Q: An arginine sits at the heart of this site on the carrier domain of agiA, a nonribosomal peptide synthetase from Aspergillus flavus. How does the starting antibody Fv engage it?

The target sequence is: GPESPTEIMLRQSCAQLFKVNEDIISLDKSFISSGGDSLLALQLNARLREKGLKCTPRDIVEAQSLAELATILNTSY

The starting design is: VH: QITLKESGPTLVKPTQTLTLTCTVSGFSLTSYHVHWIRQPPGKALEWLGVIFSGGGTYYNAAFMSRLTITKDNSKNQVVLTMNNMDPVDTATYYCARSSSEQKALDYWGQGTLVTVSS VL: DIQMTQSPSSLSASVGDRVTITCKASQDIFEYLAWYQQKPGKAPKLLIYDASTRFTGVPDRFSGSGYGTDFTFTISSLQPEDIATYFCQQTYFVLGTFGQGTKLEIK

Predicted complex (target, then binder):
């Protein structure tokens, strides 16, 4: 299962956006490999920014996995 | 010293496939993303695509049917392949780098002019 | 697709003048805008990133500002070596859209 609050939130948000069950969202896969595209990346980014998490749609597409994206989101320097 | 350098043919005939190699030094392709950008003579810069540090790619939709970007991390090489070249593809081709921390294109190659004509 | 509208397309100014170039995004890109200088026959060089941060080694006369959709690039006192074309680029989306460029000439 998910390990961190951010990973849990990413899995849930991706499942909602992709209109699938959370169980099929793997944290080891990238957003694109999970079925995302540039439009969906914009939508995820909007949700993340509403939650106070700073990122860009580019960060979402660039990350090698949703777990890596969670790490990027937790880094505020 | 960070460098990128484009190499490949400078003259290509219509319908042929263009292959350009970006050879990098001073950084690891496993830590940085490499983009391809072109500039037709006297015109604006046109973004073509990127290969991410992890190996994934993303292409401009206008080109994705004939564009492929690959890399060999151990050889420090990123390769652009563009099929079915046309005279309108005549441009200077650049490679440039970015990362998750530096989203802008902080270092560029010198560029190589590719002319497509009969 | 996001559009980046840069203005003016060209301008002439005298050494010592303050020069201002604008870039407008068709969508909110927050602070994720870069400015580049391209001298004739050369590759672009990064000047400003994240709207207002100068890249390493860039002289203080170059500055940027803006947030959201409206961005401004300023040369506080134009120097002869600043003859170039200047481009903005949004860095918020993966598709790295550039402005059309501003050609700067010295009177």
């Amino acid at each position: 299962g998910p390990e961190s609050p951010t990973e849990i939130m990413l899995r849930q948000s991706c499942a909602q956006l992709f209109k699938v069950n959370e169980d099929i969202i793997s944290l080891d896969k990238s957003f694109i490999s999970s079925g995302g595209d540039s439009l969906l990346a914009l939508q995820l980014n909007a949700r993340l920014r509403e939650k106070g998490l700073k990122c860009t749609p580019r960060d979402i597409v660039e990350a090698q996995s949703l777990a890596e994206l969670a790490t990027i989101l937790n880094t505020s320097y | 010293q960070i460098t990128l350098k484009e190499s490949g043919p400078t003259l290509v005939k219509p319908t042929q496939t263009l292959t350009l190699t970006c050879t990098v030094s001073g950084f690891s392709l496993t830590s940085y993303h490499v983009h391809w950008i072109r500039q037709p003579p006297g015109k604006a810069l046109e973004w073509l695509g990127v290969i991410f540090s992890g190996g994934g790619t993303y292409y401009n939709a206008a080109f994705m049917s004939r564009l492929t970007i690959t890399k060999d991390n151990s050889k420090n090489q990123v390769v652009l392949t563009m099929n079915n070249m046309d005279p309108v593809d005549t441009a200077t081709y650049y490679c440039a780098r970015s990362s998750s921390e530096q989203k802008a294109l902080d270092y560029w190659g010198q560029g190589t002019l590719v002319t497509v004509s009969s | 697709d996001i559009q980046m509208t840069q203005s003016p397309s060209s301008l002439s100014a005298s050494v010592g003048d303050r020069v201002t170039i604008t870039c407008k995004a068709s969508q909110d890109i927050f602070e994720y805008l870069a400015w580049y200088q391209q001298k004739p026959g050369k590759a672009p060089k990064l000047l400003i990133y994240d709207a207002s941060t100068r890249f390493t080694g860039v002289p203080d006369r170059f500055s940027g500002s803006g947030y959201g959709t409206d961005f401004t690039f300023t040369i506080s006192s134009l120097q002869p070596e600043d003859i170039a074309t200047y481009f903005c680029q949004q860095t918020y989306f993966v598709l790295g859209t550039f402005g059309q460029g501003t050609k700067l000439e010295i009177k």

A: The structures and binding effects described here may be plausible, but all are computed and none is measured. With each chain numbered sequentially, that arginine is target R58. It hydrogen-bonds with heavy S98 and with the backbones of heavy K103 and light Y92, while light V94 rests against it. Nearby, the target offers nonpolar P57 and V61 and acidic D59 and E62. Antibody residues are always marked heavy or light.

Q: What does the first step, light Y32F/Y92P, do?

A: Predicted affinity is lower than for the start. Light Y32 lies against target T56, while light Y92 covers T56 and P57, hydrogen-bonds to N45 and pairs its backbone with that of R58. The variant has no reliable pose. Proline lacks both the aromatic ring and a backbone NH, making it a likely culprit, but the swaps cannot be judged separately.

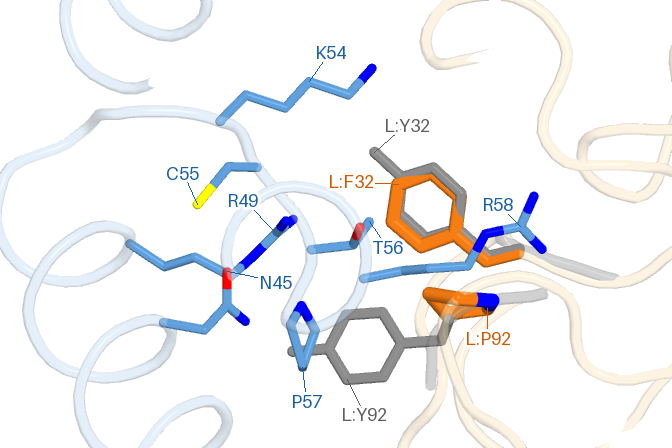
Light Y32F/Y92P overlaid on the earlier pose near target N45, T56, P57 and R58, with old side chains gray, new ones orange and target residues blue. Only one of the repeated predictions is pictured each time, with dashes for its possible hydrogen bonds; some don't hold up in repeat predictions, and the text doesn't count them.

Q: How about heavy H33R/light F30D?

A: The pair ranks lower. Heavy H33, in CDR-H1, hydrogen-bonds to target E62, and light F30, in CDR-L1, leans on target R49. Both new charges look complementary, but charges also need the right distance and angle. With no dependable model of the complex, the cause stays open.

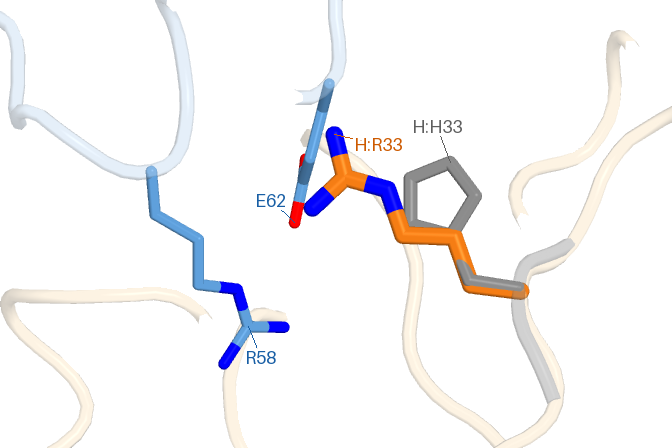
Heavy H33R superimposed on the earlier pose, beside target R58 and E62.

Q: And heavy G54T, in CDR-H2?

A: It is predicted to bind more weakly. The glycine only grazes target Q64, and the threonine variant cannot be placed with confidence. The loop may need glycine's small size or backbone freedom.

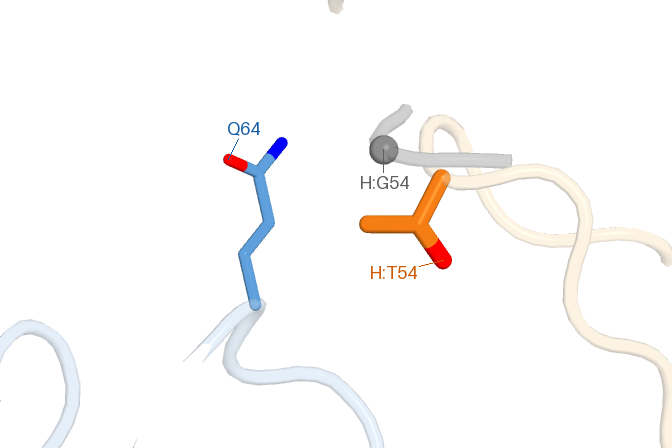
Heavy G54T next to target Q64.

Q: What happens with heavy H35N?

A: Predicted affinity is lower. Heavy H35 has only marginal contact with target R58, and the variant's pose is uncertain, so the contacts do not explain the loss.

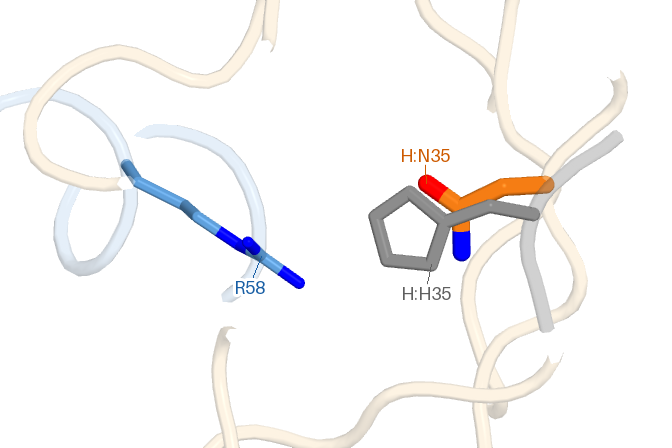
Heavy H35N near target R58.

Q: What about light Y92L, in CDR-L3?

A: It ranks lower, leaving the start as the incumbent. Leucine is hydrophobic, but it has no hydroxyl for target N45 and no flat ring to lay over T56 and P57. That explanation is an inference, since no clear pose emerges.

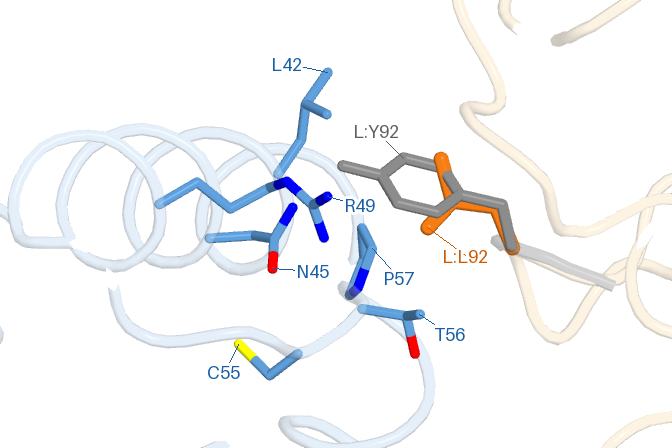
Light Y92L overlaid on the earlier pose, by target N45, T56 and P57.

Q: And its neighbour, with light F93M?

A: This variant is predicted to bind more tightly and becomes the incumbent. Methionine touches target L42 and P57, just as phenylalanine does. Since the partners are the same, a flexible chain may simply fit this nonpolar patch better than a rigid ring.

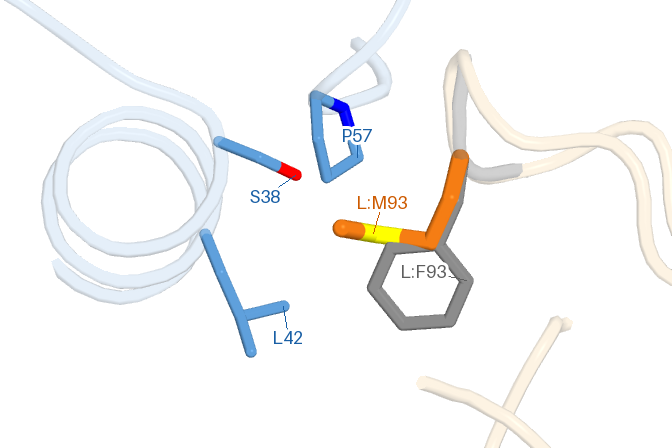
Light F93M among target S38, L42 and P57.

Q: With light M93 carried forward, what does light Y32T do?

A: Predicted affinity is much lower. The tyrosine rests on target T56, and threonine is probably too short to fill that space, though the variant gives no trustworthy pose to confirm it.

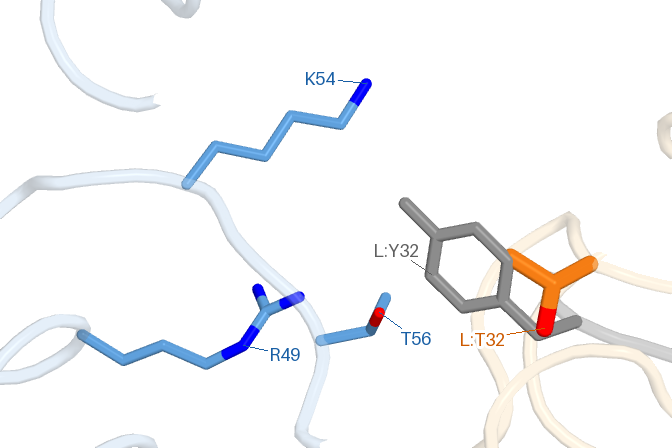
Light Y32T with target R49, K54 and T56.

Q: How does heavy K103Q, in CDR-H3, fare?

A: It ranks far lower. The lysine runs alongside target R58, bonds to it through the backbone and forms a salt bridge with D59. The new contacts are unresolved. Glutamine could in principle keep the backbone bond, so the missing positive charge is the likelier cost.

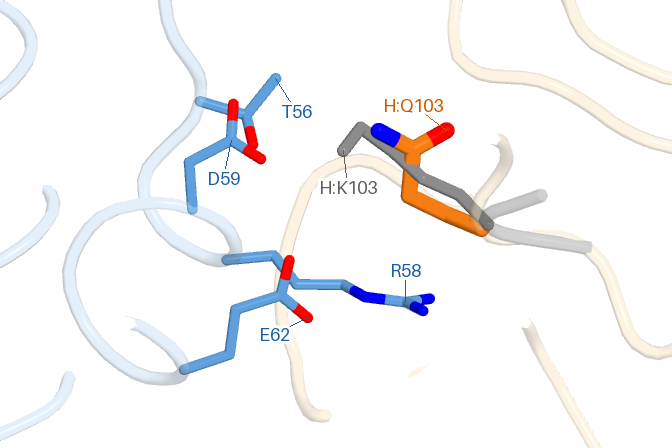
Heavy K103Q set on the earlier pose, near target T56, R58, D59 and E62.

Q: What comes of light F30Y?

A: Predicted affinity is essentially unchanged, and the incumbent stays. Either ring lies against target R49, and the added hydroxyl appears to contribute little.

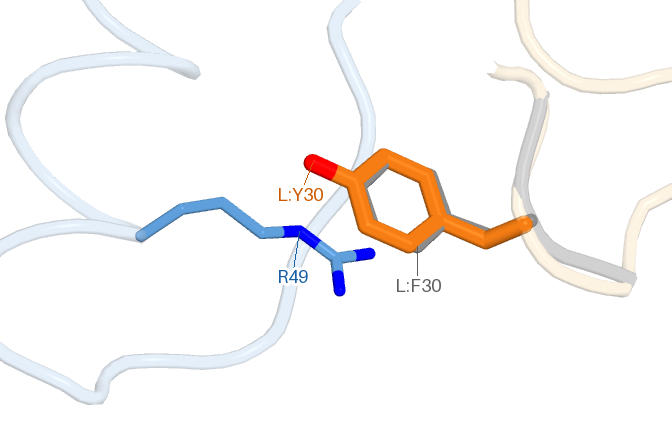
Light F30Y beside target R49.

Q: And light Y92D?

A: It is predicted to bind far more weakly, with no convincing pose. The ring that covers target T56 and P57 and reaches N45 gives way to a short, charged group. Aspartate probably loses that packing and is costly to shield from water.

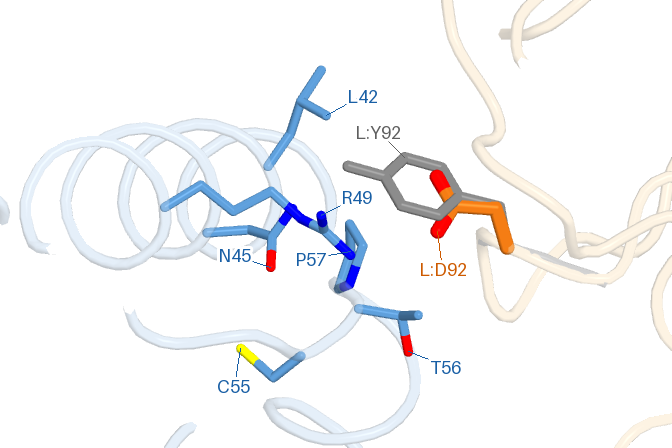
Light Y92D superimposed on the earlier pose, facing target N45, T56 and P57.

Q: What does heavy F52W do in CDR-H2?

A: Predicted affinity is much lower. Phenylalanine sits against target V61 and E62, whereas the tryptophan variant has no settled placement. The larger ring may not fit the available room.

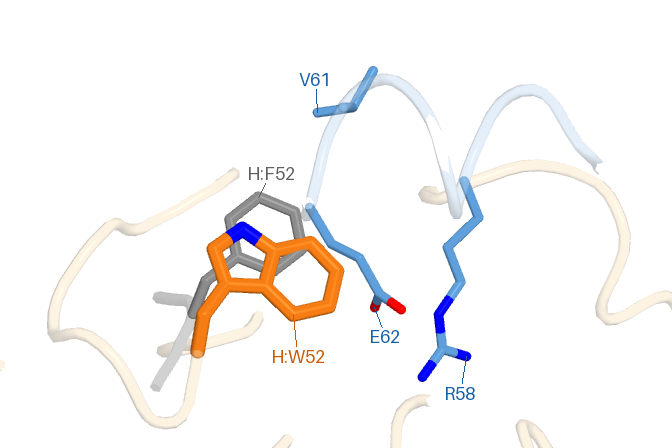
Heavy F52W near target R58, V61 and E62.

Q: How does heavy G54D/light F30Y compare?

A: It ranks far lower. The incumbent brushes target Q64 with heavy G54 and meets R49 with light F30, but the variant's contacts cannot be read reliably. Because light F30Y alone is neutral, heavy G54D is the probable cause. As with threonine, any side chain here may crowd or strain the loop.

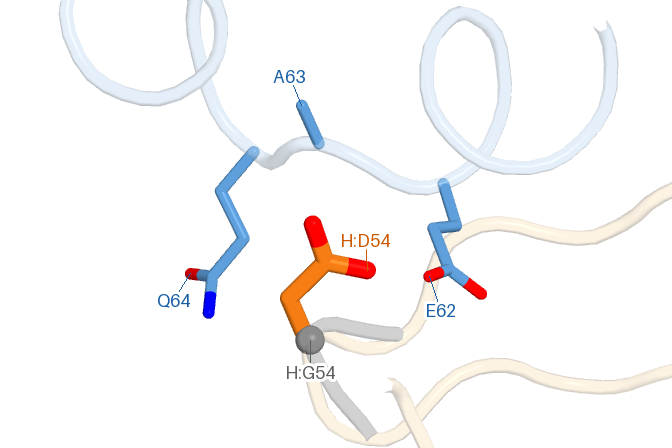
Heavy G54D overlaid on the earlier pose, by target E62, A63 and Q64.

Q: What about light Y92L again, now beside light M93?

A: Against this incumbent, predicted affinity is much lower. Again there is no clear pose, and methionine next door apparently cannot make up for tyrosine's contacts with target N45, T56 and P57.

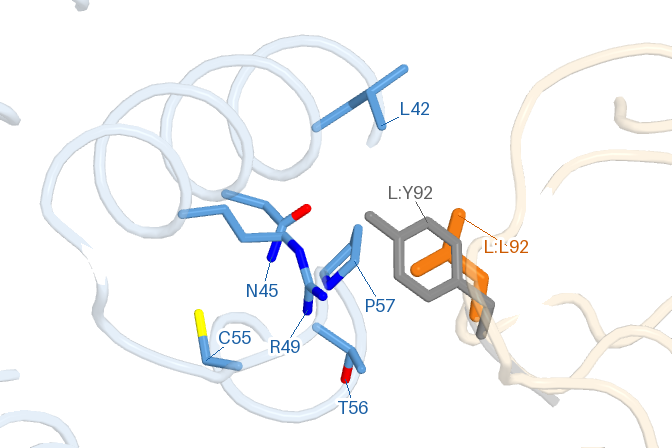
Light Y92L with target L42, N45, T56 and P57.

Q: And heavy S53R/light F30E?

A: The pair ranks higher and becomes the incumbent. Heavy S53 has no stable contact with the target, but arginine reaches E68 to form a salt bridge. At light 30, ring packing against target R49 is replaced by a salt bridge to it. The gain comes despite the loss of a hydrogen bond from the heavy S99 backbone to target R58. Charge pairing plausibly explains it, though neither swap can be credited alone.

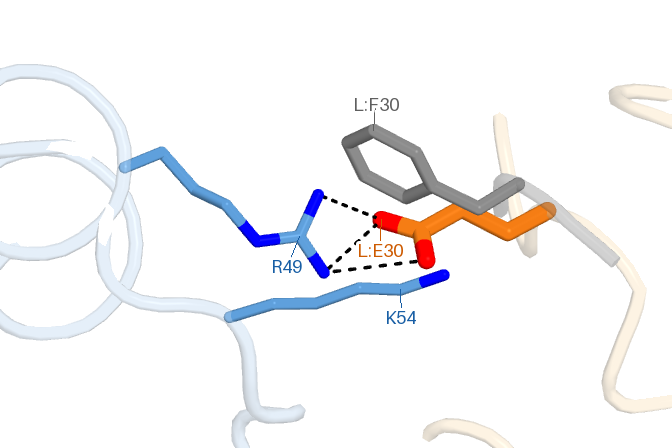
Light F30E near target R49 and K54.

Q: Keeping both, what does light L95E do?

A: It is predicted to bind far more tightly and takes over as the incumbent. Leucine makes no consistent target contact, whereas glutamate hydrogen-bonds to target S38. Elsewhere, heavy Y58 gains packing against S38 and a hydrogen bond to its backbone, and heavy K103 adds a salt bridge with target E62. The swap may therefore help seat the heavy chain as well.

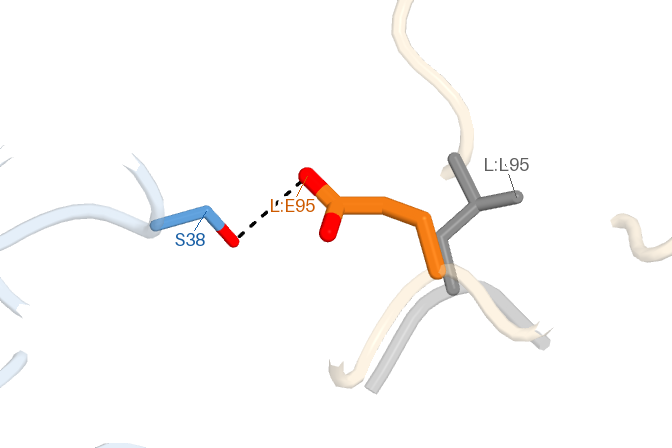
Light L95E beside target S38.

Q: From there, how does heavy H33R/light E95H fare?

A: Predicted affinity is much lower. This step replaces the histidine bonded to target E62 and the glutamate bonded to S38, and leaves the pose undetermined. Either loss could matter. Heavy H33R appears only in pairs, so its own effect is unknown.

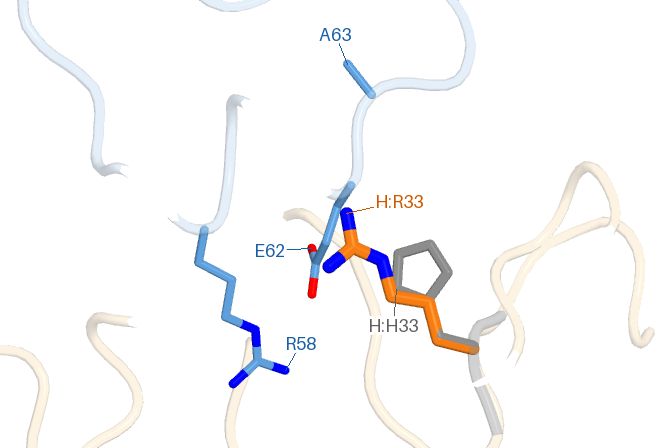
Heavy H33R set on the earlier pose, with target R58, E62 and A63.

Q: What about heavy Y58N?

A: It ranks far lower. The tyrosine spans target I32, S38 and V61 and hydrogen-bonds to the S38 backbone, while asparagine hardly reaches any of them. Light V94 picks up contact with target R58, but that seems a poor substitute for the ring's breadth and reach.

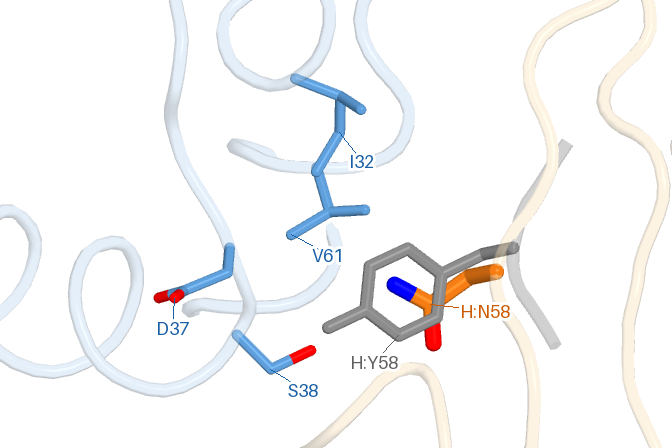
Heavy Y58N among target I32, D37, S38 and V61.

Q: And light E95S?

A: The variant is predicted to bind much more weakly. Glutamate's hydrogen bond to target S38 disappears, and serine finds no lasting contact, although light V94 again settles against target R58. Serine can form hydrogen bonds, so what it lacks is probably length, charge or both.

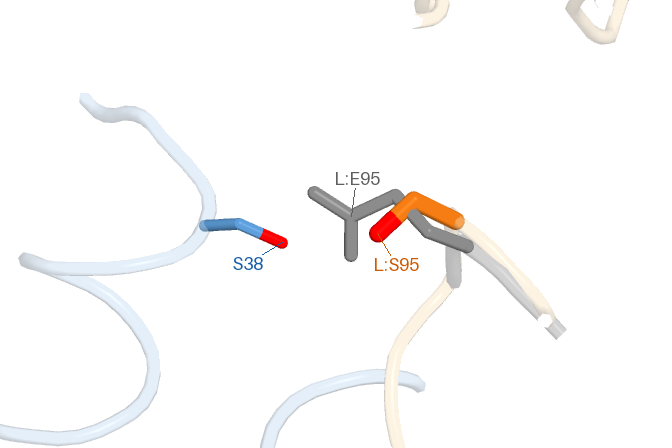
Light E95S next to target S38.

Q: Which design ranks highest overall?

A: The one combining heavy S53R with light F30E/F93M/L95E. Its predicted affinity is far higher than the start's, and its interface is modelled with confidence.

Its sequence is: VH: QITLKESGPTLVKPTQTLTLTCTVSGFSLTSYHVHWIRQPPGKALEWLGVIFRGGGTYYNAAFMSRLTITKDNSKNQVVLTMNNMDPVDTATYYCARSSSEQKALDYWGQGTLVTVSS VL: DIQMTQSPSSLSASVGDRVTITCKASQDIEEYLAWYQQKPGKAPKLLIYDASTRFTGVPDRFSGSGYGTDFTFTISSLQPEDIATYFCQQTYMVEGTFGQGTKLEIK

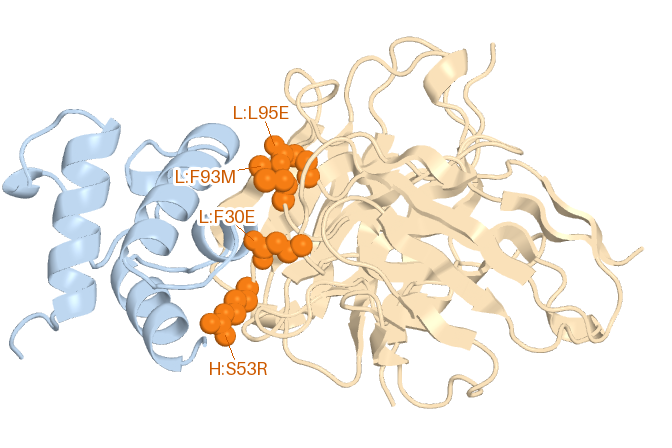
The whole final complex, with the target pale blue, the binder pale orange and side chains that differ from the start as orange spheres.

Q: So what does this target want from a binder?

A: The predictions favor a core that holds target R58 through heavy S98, heavy K103 and the light Y92 backbone, surrounded by well-fitted aromatic rings. That means tyrosine at light 92 for target N45, T56 and P57, at light 32 for T56, and at heavy 58 for I32, S38 and V61. Phenylalanine suits heavy 52, while flexible methionine suits light 93, where it ends up against target S38 and P57.

They also favor long, charged side chains that reach their partners: glutamate at light 95 for target S38, lysine at heavy 103 for D59 and E62, and, taken together, arginine at heavy 53 for E68 and glutamate at light 30 for R49. Glycine at heavy 54 and the histidines at heavy 33 and 35 are best kept, though the evidence for heavy 33 is indirect. The predictions argue against trading the contact tyrosines for smaller residues, enlarging heavy 52, neutralizing heavy 103 or shortening light 95.